# Fitting a minibinder to a STAS/SEC14 domain

How can a small protein grip a surface that mixes backbone hydrogen-bonding groups, oily side chains and charges? Polar groups that give up water need new partners, while nonpolar groups need a matching shape. Here that problem is posed by a strand and a neighbouring helix of a STAS/SEC14 domain-containing protein from Pseudoalteromonas xiamenensis.

Target sequence: MPHRERPFFYTTEFEKESLLLRAKATGHGKAEEVKQMFDVLTLIAKENNLTKLLINVEELTLDYSSEKMIDILYHIEQQHLDISIARIINQNEFKNDLIELFAEKHNLKIKNFTCEAPAIEWLNSQ

Starting minibinder, 69 residues: MRYVLVLIIVDRDKGIVRVIFASADDPRARREVRREYEAARRRGLEAPLLYVRPSRRRVARVAARLLRR

Co-folded model of the target and the binder:
């Protein structure tokens, strides 16, 4: 019997008069779901004048190929976003390295962290 | 086309808006949303729940407009 994977699920929140949108994603995310999540989060940020996204992905499994990850990153680049994105990760996922390398090469304001405090410090310096 | 559940929880005393997104056609995801909805209701919070198509940018705009209140 196949074991059922945890459902893809995400939450976001912000305080009034804040510049920061907080989010958390969990479960097994397919490429289309993860792409849609970033579209939704960035639209919420834009509509509420939030310039910073802190997203916890420690419990998110990127359930798709590295090729699909690259496609999502090109999609994000094409949006010309005016927000900075800090991702809280666990350290041992190859796709996290791919995201950071792509962001550095393409001048995207996306960076990975293992702790919230350094992530917030980085977001505030952008 | 799949539908997305969007639960918006407003805590006006704390000035916090929280939004929960889940696939409407996954029973486990629906159960998680129901759990969050019932918890918010037990706390007496505003907690509108929407069923929307996941590929439409209107999902995010409707949720974001509600968040601005």

All structures and outcomes here are computed predictions, and none has been measured in an experiment. Mutations always belong to the binder. Each candidate is made from the running best and compared with it, beginning with the starting design.

## The rim of the interface

Does I16E damage the interface between binder and target?

Prediction: Yes, binding is expected to suffer. I16, on the binder's second strand, rests against target E15, and the glutamate variant has no reliable placement. Putting one negative charge beside another may be the cause.

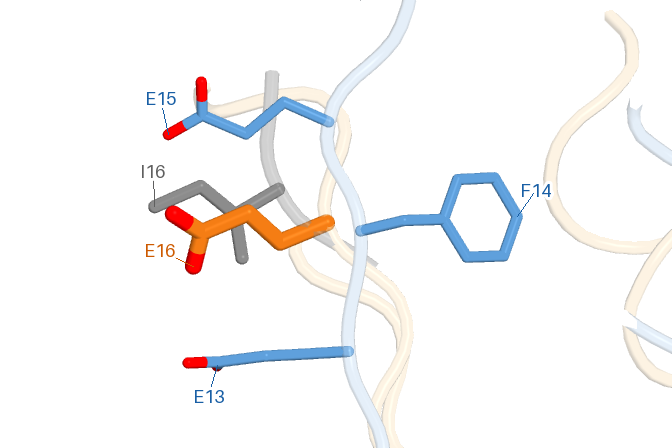
I16E near target E13, F14 and E15, with the old side chain gray, the new one orange and target residues blue. The close-ups each come from a single predicted structure, whose polar contacts are dashed; the discussion ignores those that don't recur across predictions.

What verdict does P54L earn?

Prediction: Neutral; modelled binding is about level. Binder loop residue P54 grazes target Q36. Leucine makes fuller contact with it, to no evident benefit, so proline stays.

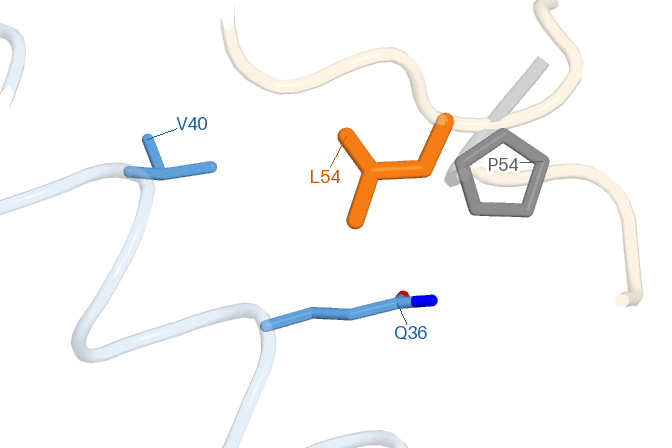
P54L beside target Q36 and V40.

How would you characterise the effect of A29S?

Prediction: Favourable; computed binding improves. A29, in the binder's first helix, packs against target P7, whereas serine only brushes it. Serine adds a hydroxyl capable of hydrogen bonding, but these contacts do not explain the gain. A29S enters the running best.

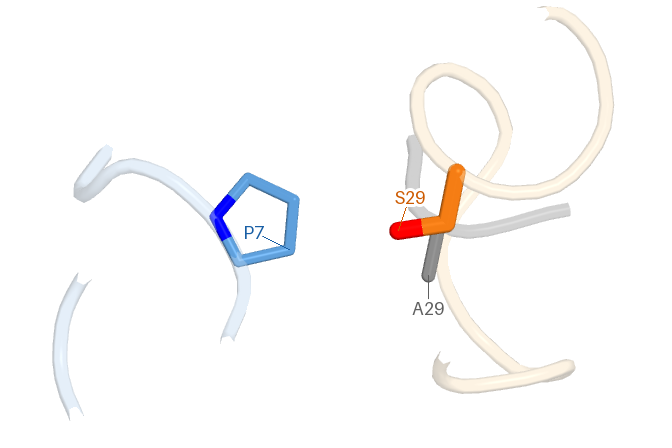
A29S beside target P7.

## The paired strand and its surroundings

Is F21Y an upgrade or a downgrade?

Prediction: A large downgrade. Binder F21, on the second strand, pairs its backbone with target Y10 and sets its ring against target Y10, V40 and I44. The tyrosine variant cannot be placed with confidence, perhaps because its hydroxyl is costly to bury in this largely nonpolar patch.

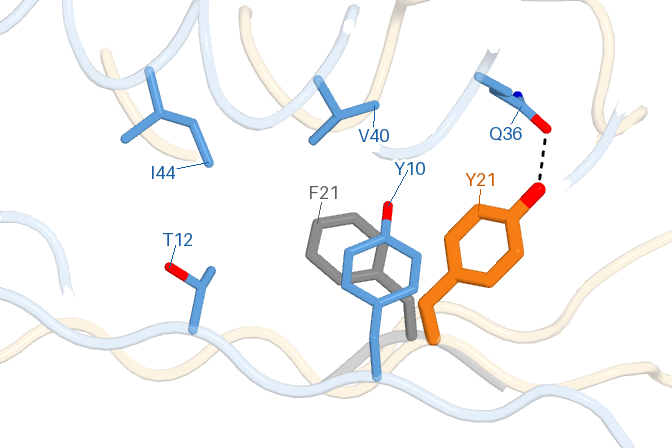
F21Y among target Y10, T12, Q36, V40 and I44.

Would R18F/I20V/S29A disrupt binding?

Prediction: Yes, severe disruption is expected. On the binder's strand, R18 lies against target E13, and I20 against target F9 and T11; helix residue S29 skims target P7. The candidate removes a charge, trims a side chain and undoes the earlier gain. No dependable pose results, and the blame cannot be apportioned.

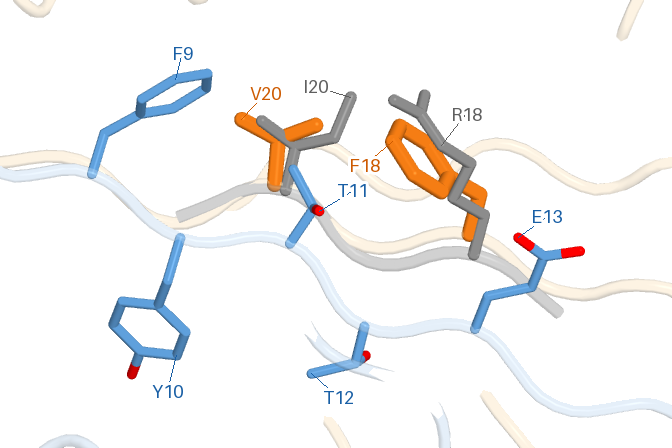
I20V and R18F along target residues F9 to E13.

Does G15E harm the interface?

Prediction: Yes, modelled binding suffers badly. Binder G15, early in the second strand, makes a backbone hydrogen bond with target K16. With glutamate, the binding arrangement becomes uncertain. Glycine may permit a backbone shape or close approach that a larger residue prevents.

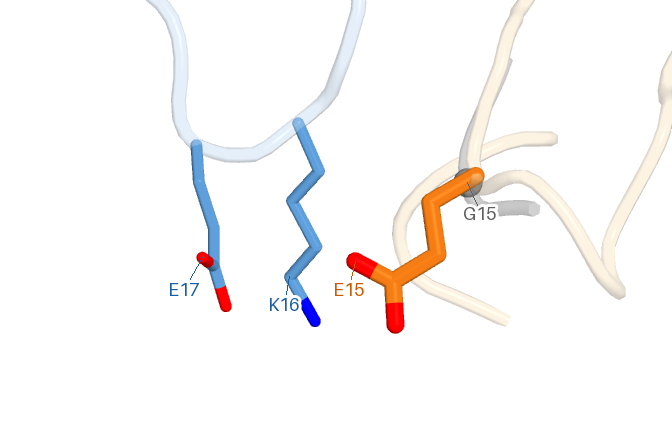
G15E near target K16 and E17.

What verdict would you give V17L/R18F/V19M?

Prediction: Unfavourable; computed binding goes down. Binder strand positions 17 and 19 keep their backbone bonds and packing with target F14 and T12, respectively. F18 touches target T11 as well as the E13 that arginine contacts. The surviving contacts leave the loss unexplained, though the new side chains may fit less comfortably.

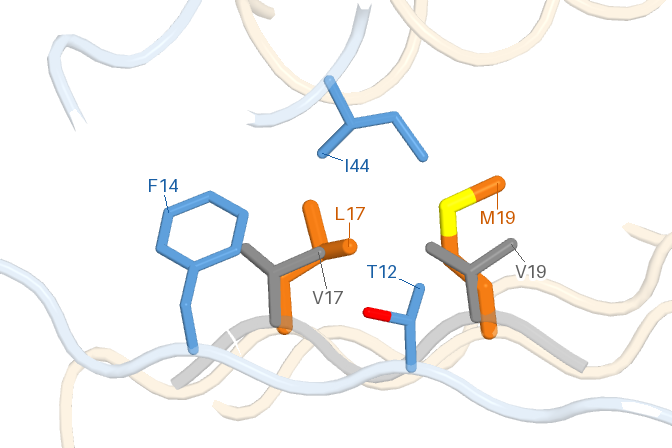
V19M and V17L near target T12, F14 and I44.

What effect does G15P/R18F/L67M have?

Prediction: Strongly unfavourable; binding is expected to suffer. Binder G15 bonds to the backbone of target K16, R18 meets target E13, and loop residue L67 meets target F14. The variant has no convincing pose. Proline lacks a backbone NH and often disturbs strand pairing, making it a suspect, although it is not tested alone.

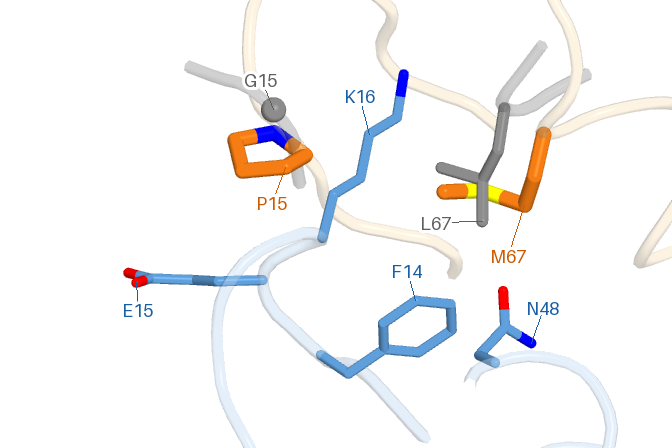
G15P and L67M with target F14, E15, K16 and N48.

Is A22K a step up or a step down?

Prediction: A long step down. A22, on the binder's second strand, sits against target F9, and the lysine variant yields no trustworthy complex. A spot that suits a methyl group beside an aromatic ring may have little room for a long, charged chain.

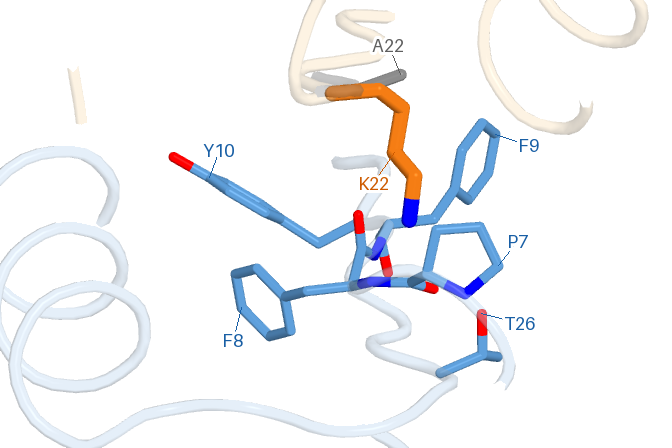
A22K laid onto the earlier design's pose, near target P7, F8, F9, Y10 and T26.

## The second helix, the tail and their neighbours

Would R56D/A63V/L67M disrupt binding?

Prediction: Yes, modelled binding weakens. In the binder's second helix, R56 forms a salt bridge with target D39, which aspartate loses. Position 63 goes from no lasting contact to brushing target N48. M67 keeps leucine's contact with target F14 and adds K16, while binder P54 gains a backbone hydrogen bond to target Q36. The lost charge pair may outweigh these additions, but its effect is not isolated.

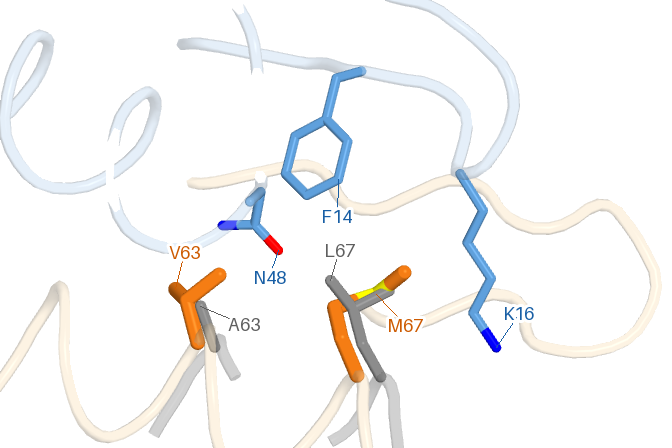
L67M and A63V near target F14, K16 and N48.

Does V4L/V10T/L67R damage the interface?

Prediction: No, binding is expected to benefit. In the binder's tail, position 67 trades packing against target F14 for a salt bridge with target E47. On the first strand, L4 newly grazes target Y10 and Q36, while position 10 still has no steady partner.

The pose also shifts: binder I16 and V19 now meet target F14, binder A63 reaches target L43, and binder G15 loses its bond to target K16. The gain could come from the charge pair, the new seating or both. All three mutations join A29S in the running best.

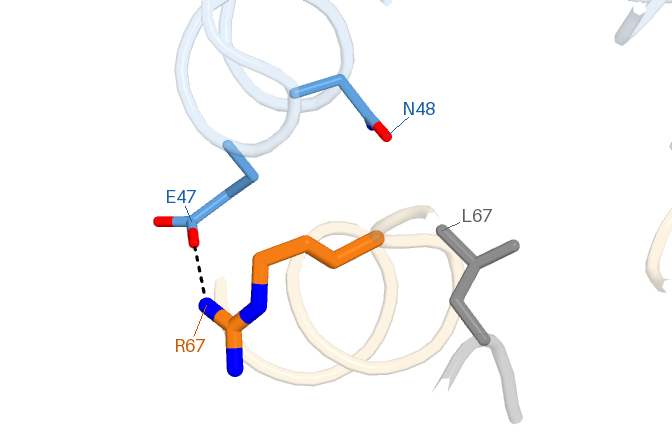
L67R near target E47 and N48, with the old binder laid onto the new pose.

What is the verdict on A63L?

Prediction: Unfavourable; computed binding falls. Alanine and leucine both contact target L43 and I44 from the second helix. With leucine, however, binder I16, V19 and R68 lose their packing against target F14, and earlier strand contacts return. The extra bulk may nudge the binder out of its new seat.

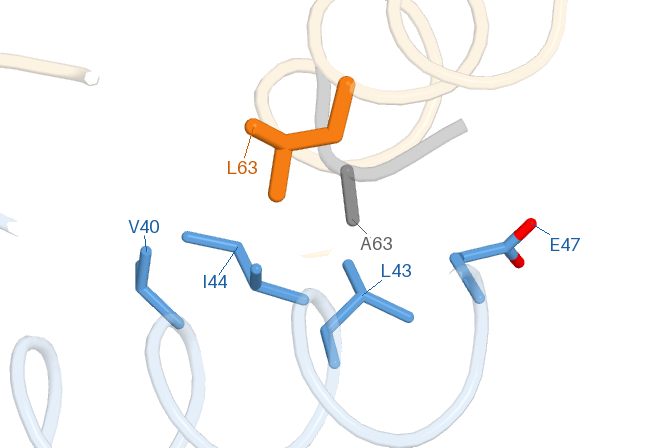
A63L facing target V40, L43, I44 and E47.

How would you describe the effect of S29A/R34E/R67L?

Prediction: Neutral; modelled binding is essentially unaltered. Binder position 29 still skims target P7 and F8, and position 34, also in the first helix, has no steady contact either way. L67 lies against target E47 and N48 without the salt bridge, and binder R68 loses contacts with target F14 and N48. The bridge thus seems dispensable in this combination, though opposing effects could cancel. The running best keeps S29, R34 and R67.

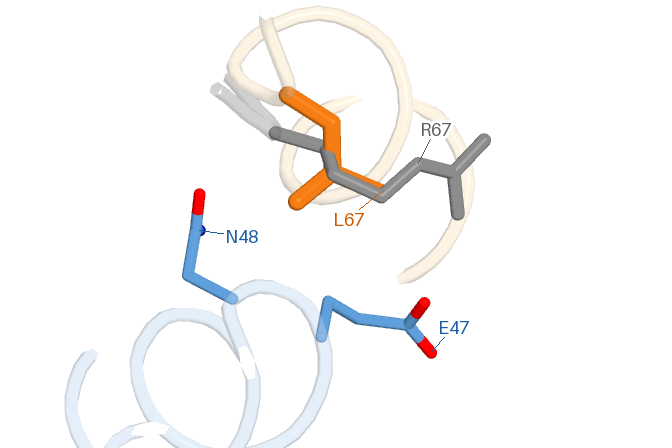
R67L beside target E47 and N48.

Is F21P/R28K/A60V an upgrade or a downgrade?

Prediction: A steep downgrade. Binder F21 contacts target Y10, V40 and I44; R28, in the first helix, bonds to the backbone of target E5; and A60, in the second, grazes target L43. The variant finds no reliable placement. Proline removes both an aromatic ring and a backbone donor, a plausible cause, but the other mutations may contribute.

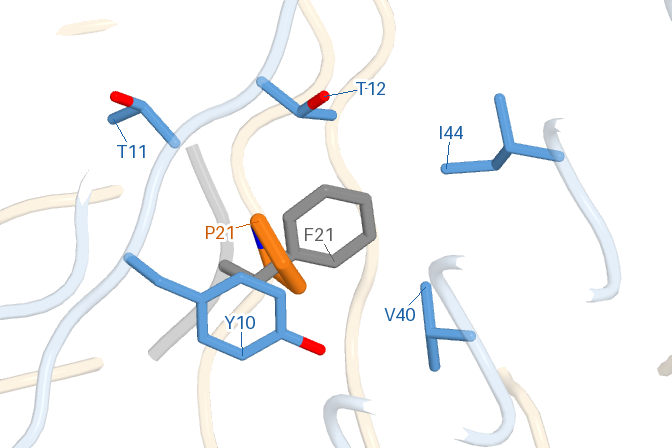
F21P among target Y10, T11, T12, V40 and I44.

Would A63V disrupt binding?

Prediction: No, it enhances computed binding. Valine keeps alanine's contacts with target L43 and I44, and the backbone of binder L66 gains a hydrogen bond to target N48. Binder V59 and R67 lose some packing. Since leucine does worse here, compact valine may fill the space without crowding it. A63V enters the running best.

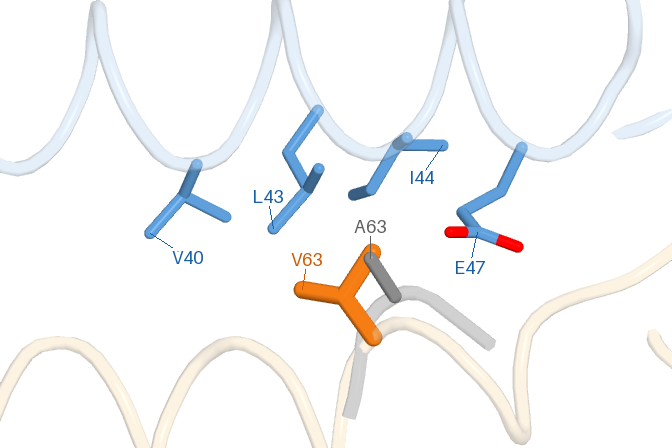
A63V facing target V40, L43, I44 and E47.

## The middle of the paired strand

Does V19M hurt the interface?

Prediction: Yes, binding is expected to suffer greatly. Binder position 19 keeps its backbone bond to target T12, but its side chain moves from target F14 to T12 and I44. Binder R18 loses its salt bridge with target E13, and binder L66 leaves target I44. The longer methionine appears to unsettle its neighbours.

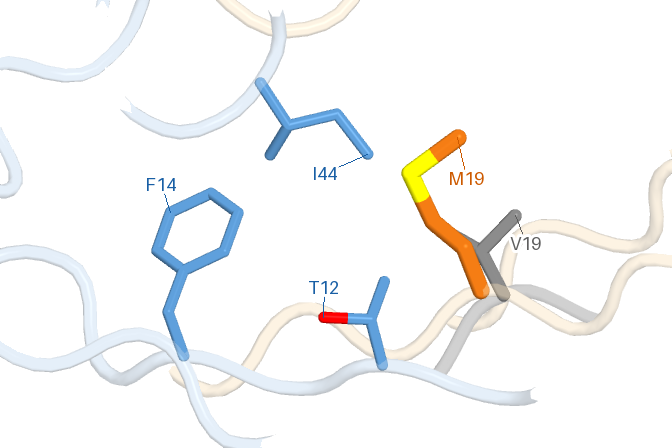
V19M near target T12, F14 and I44.

What verdict does I16Y/R18Y/D26G earn?

Prediction: Unfavourable; modelled binding drops sharply. Binder Y16 only brushes target F14 and E15, where isoleucine packs against F14. Y18 contacts target T11 and E13 but cannot replace arginine's salt bridge. In a binder loop, D26G removes a light touch on target P7, and nearby R28 loses its bond to target E5. Any of these losses could matter.

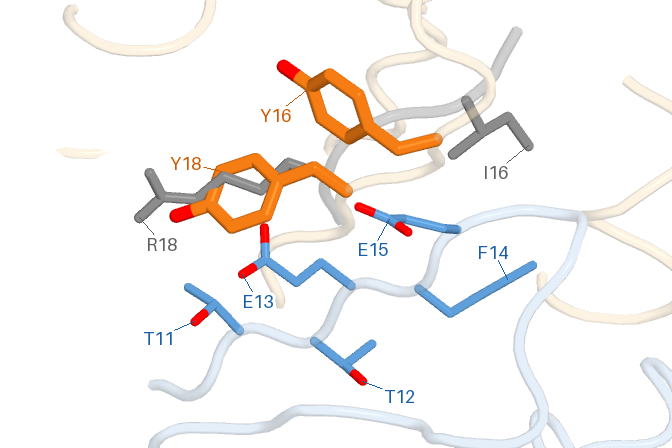
R18Y and I16Y along target residues T11 to E15.

How would you characterise R18F alone?

Prediction: Strongly unfavourable; computed binding suffers. Phenylalanine rests on target T11 and E13, but arginine's salt bridge to E13 disappears, and binder I16 and V19 come away from target F14. This suggests that nonpolar contact cannot stand in for the charge pair, consistent with the poorer result of every combination containing R18F.

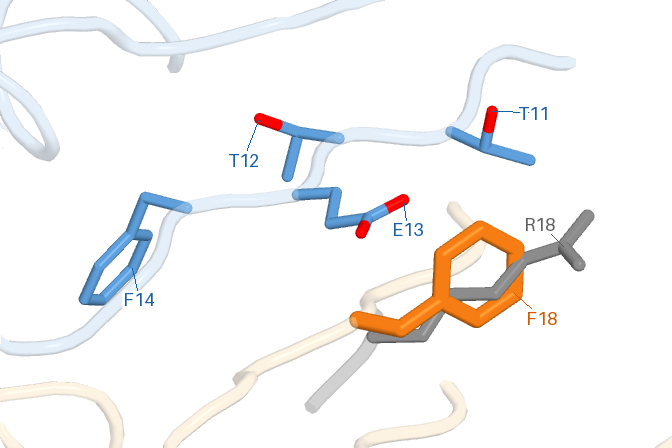
R18F beside target T11, T12, E13 and F14.

Is V17L/V19M/R56D an upgrade or a downgrade?

Prediction: A large downgrade. Binder position 17 loses its backbone bond to target F14 and only skims that strand. M19 retains valine's contacts, and position 56 has no steady partner before or after. The pose shifts, taking binder V63 off target L43 and I44, and L66 off I44. Bulkier strand residues may prise these surfaces apart; V19M is already harmful alone.

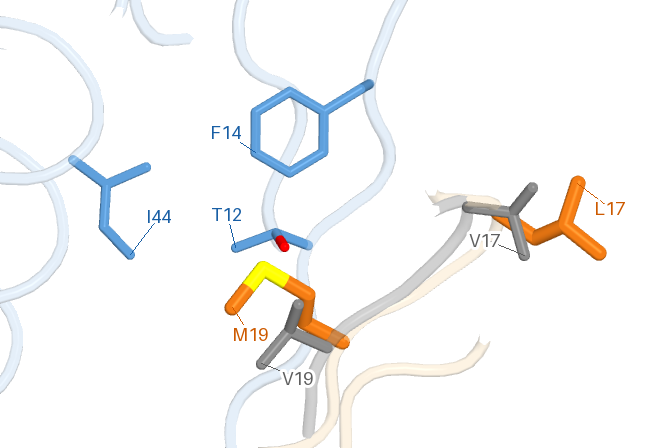
V19M and V17L beside target T12, F14 and I44.

## The whole interface

The best design overall carries V4L/V10T/A29S/A63V/L67R. It has a confidently modelled interface and is predicted to bind far better than the start.

Final sequence: MRYLLVLIITDRDKGIVRVIFASADDPRSRREVRREYEAARRRGLEAPLLYVRPSRRRVARVVARLRRR

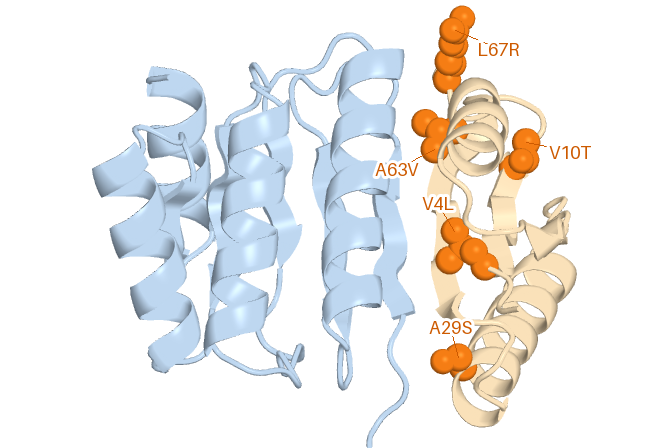
The final complex, with the target pale blue, the binder pale orange and side chains that differ from the start shown as orange spheres.

The predictions favour a binder that pairs with the target's strand, using the backbones of V17, V19 and F21 to bond with target F14, T12 and Y10. Along that strand they favour nonpolar isoleucine at 16, compact valine at 19 against target F14, arginine at 18 opposite target E13, and phenylalanine at 21 against target Y10, V40 and I44. Positions 15 and 22 do best with their original small residues.

Around the strand, the preferred binder has serine at 29, which in the final model bonds to the backbone of target F8, beside R28 bonding to that of target E5. Valine at 63 suits target L43 and I44 better than either alanine or leucine. In the tail, L66 and R68 contact target I44, N48 and F14, while R67 pairs with target E47, although that bridge is not shown to be essential.

The predictions argue against glutamate at binder positions 15 or 16, lysine at 22, tyrosine at 21, an aromatic ring at 18, methionine at 19 and, less directly, proline within the strand. They favour added bulk only where it leaves the strand pairing and neighbouring packing largely intact.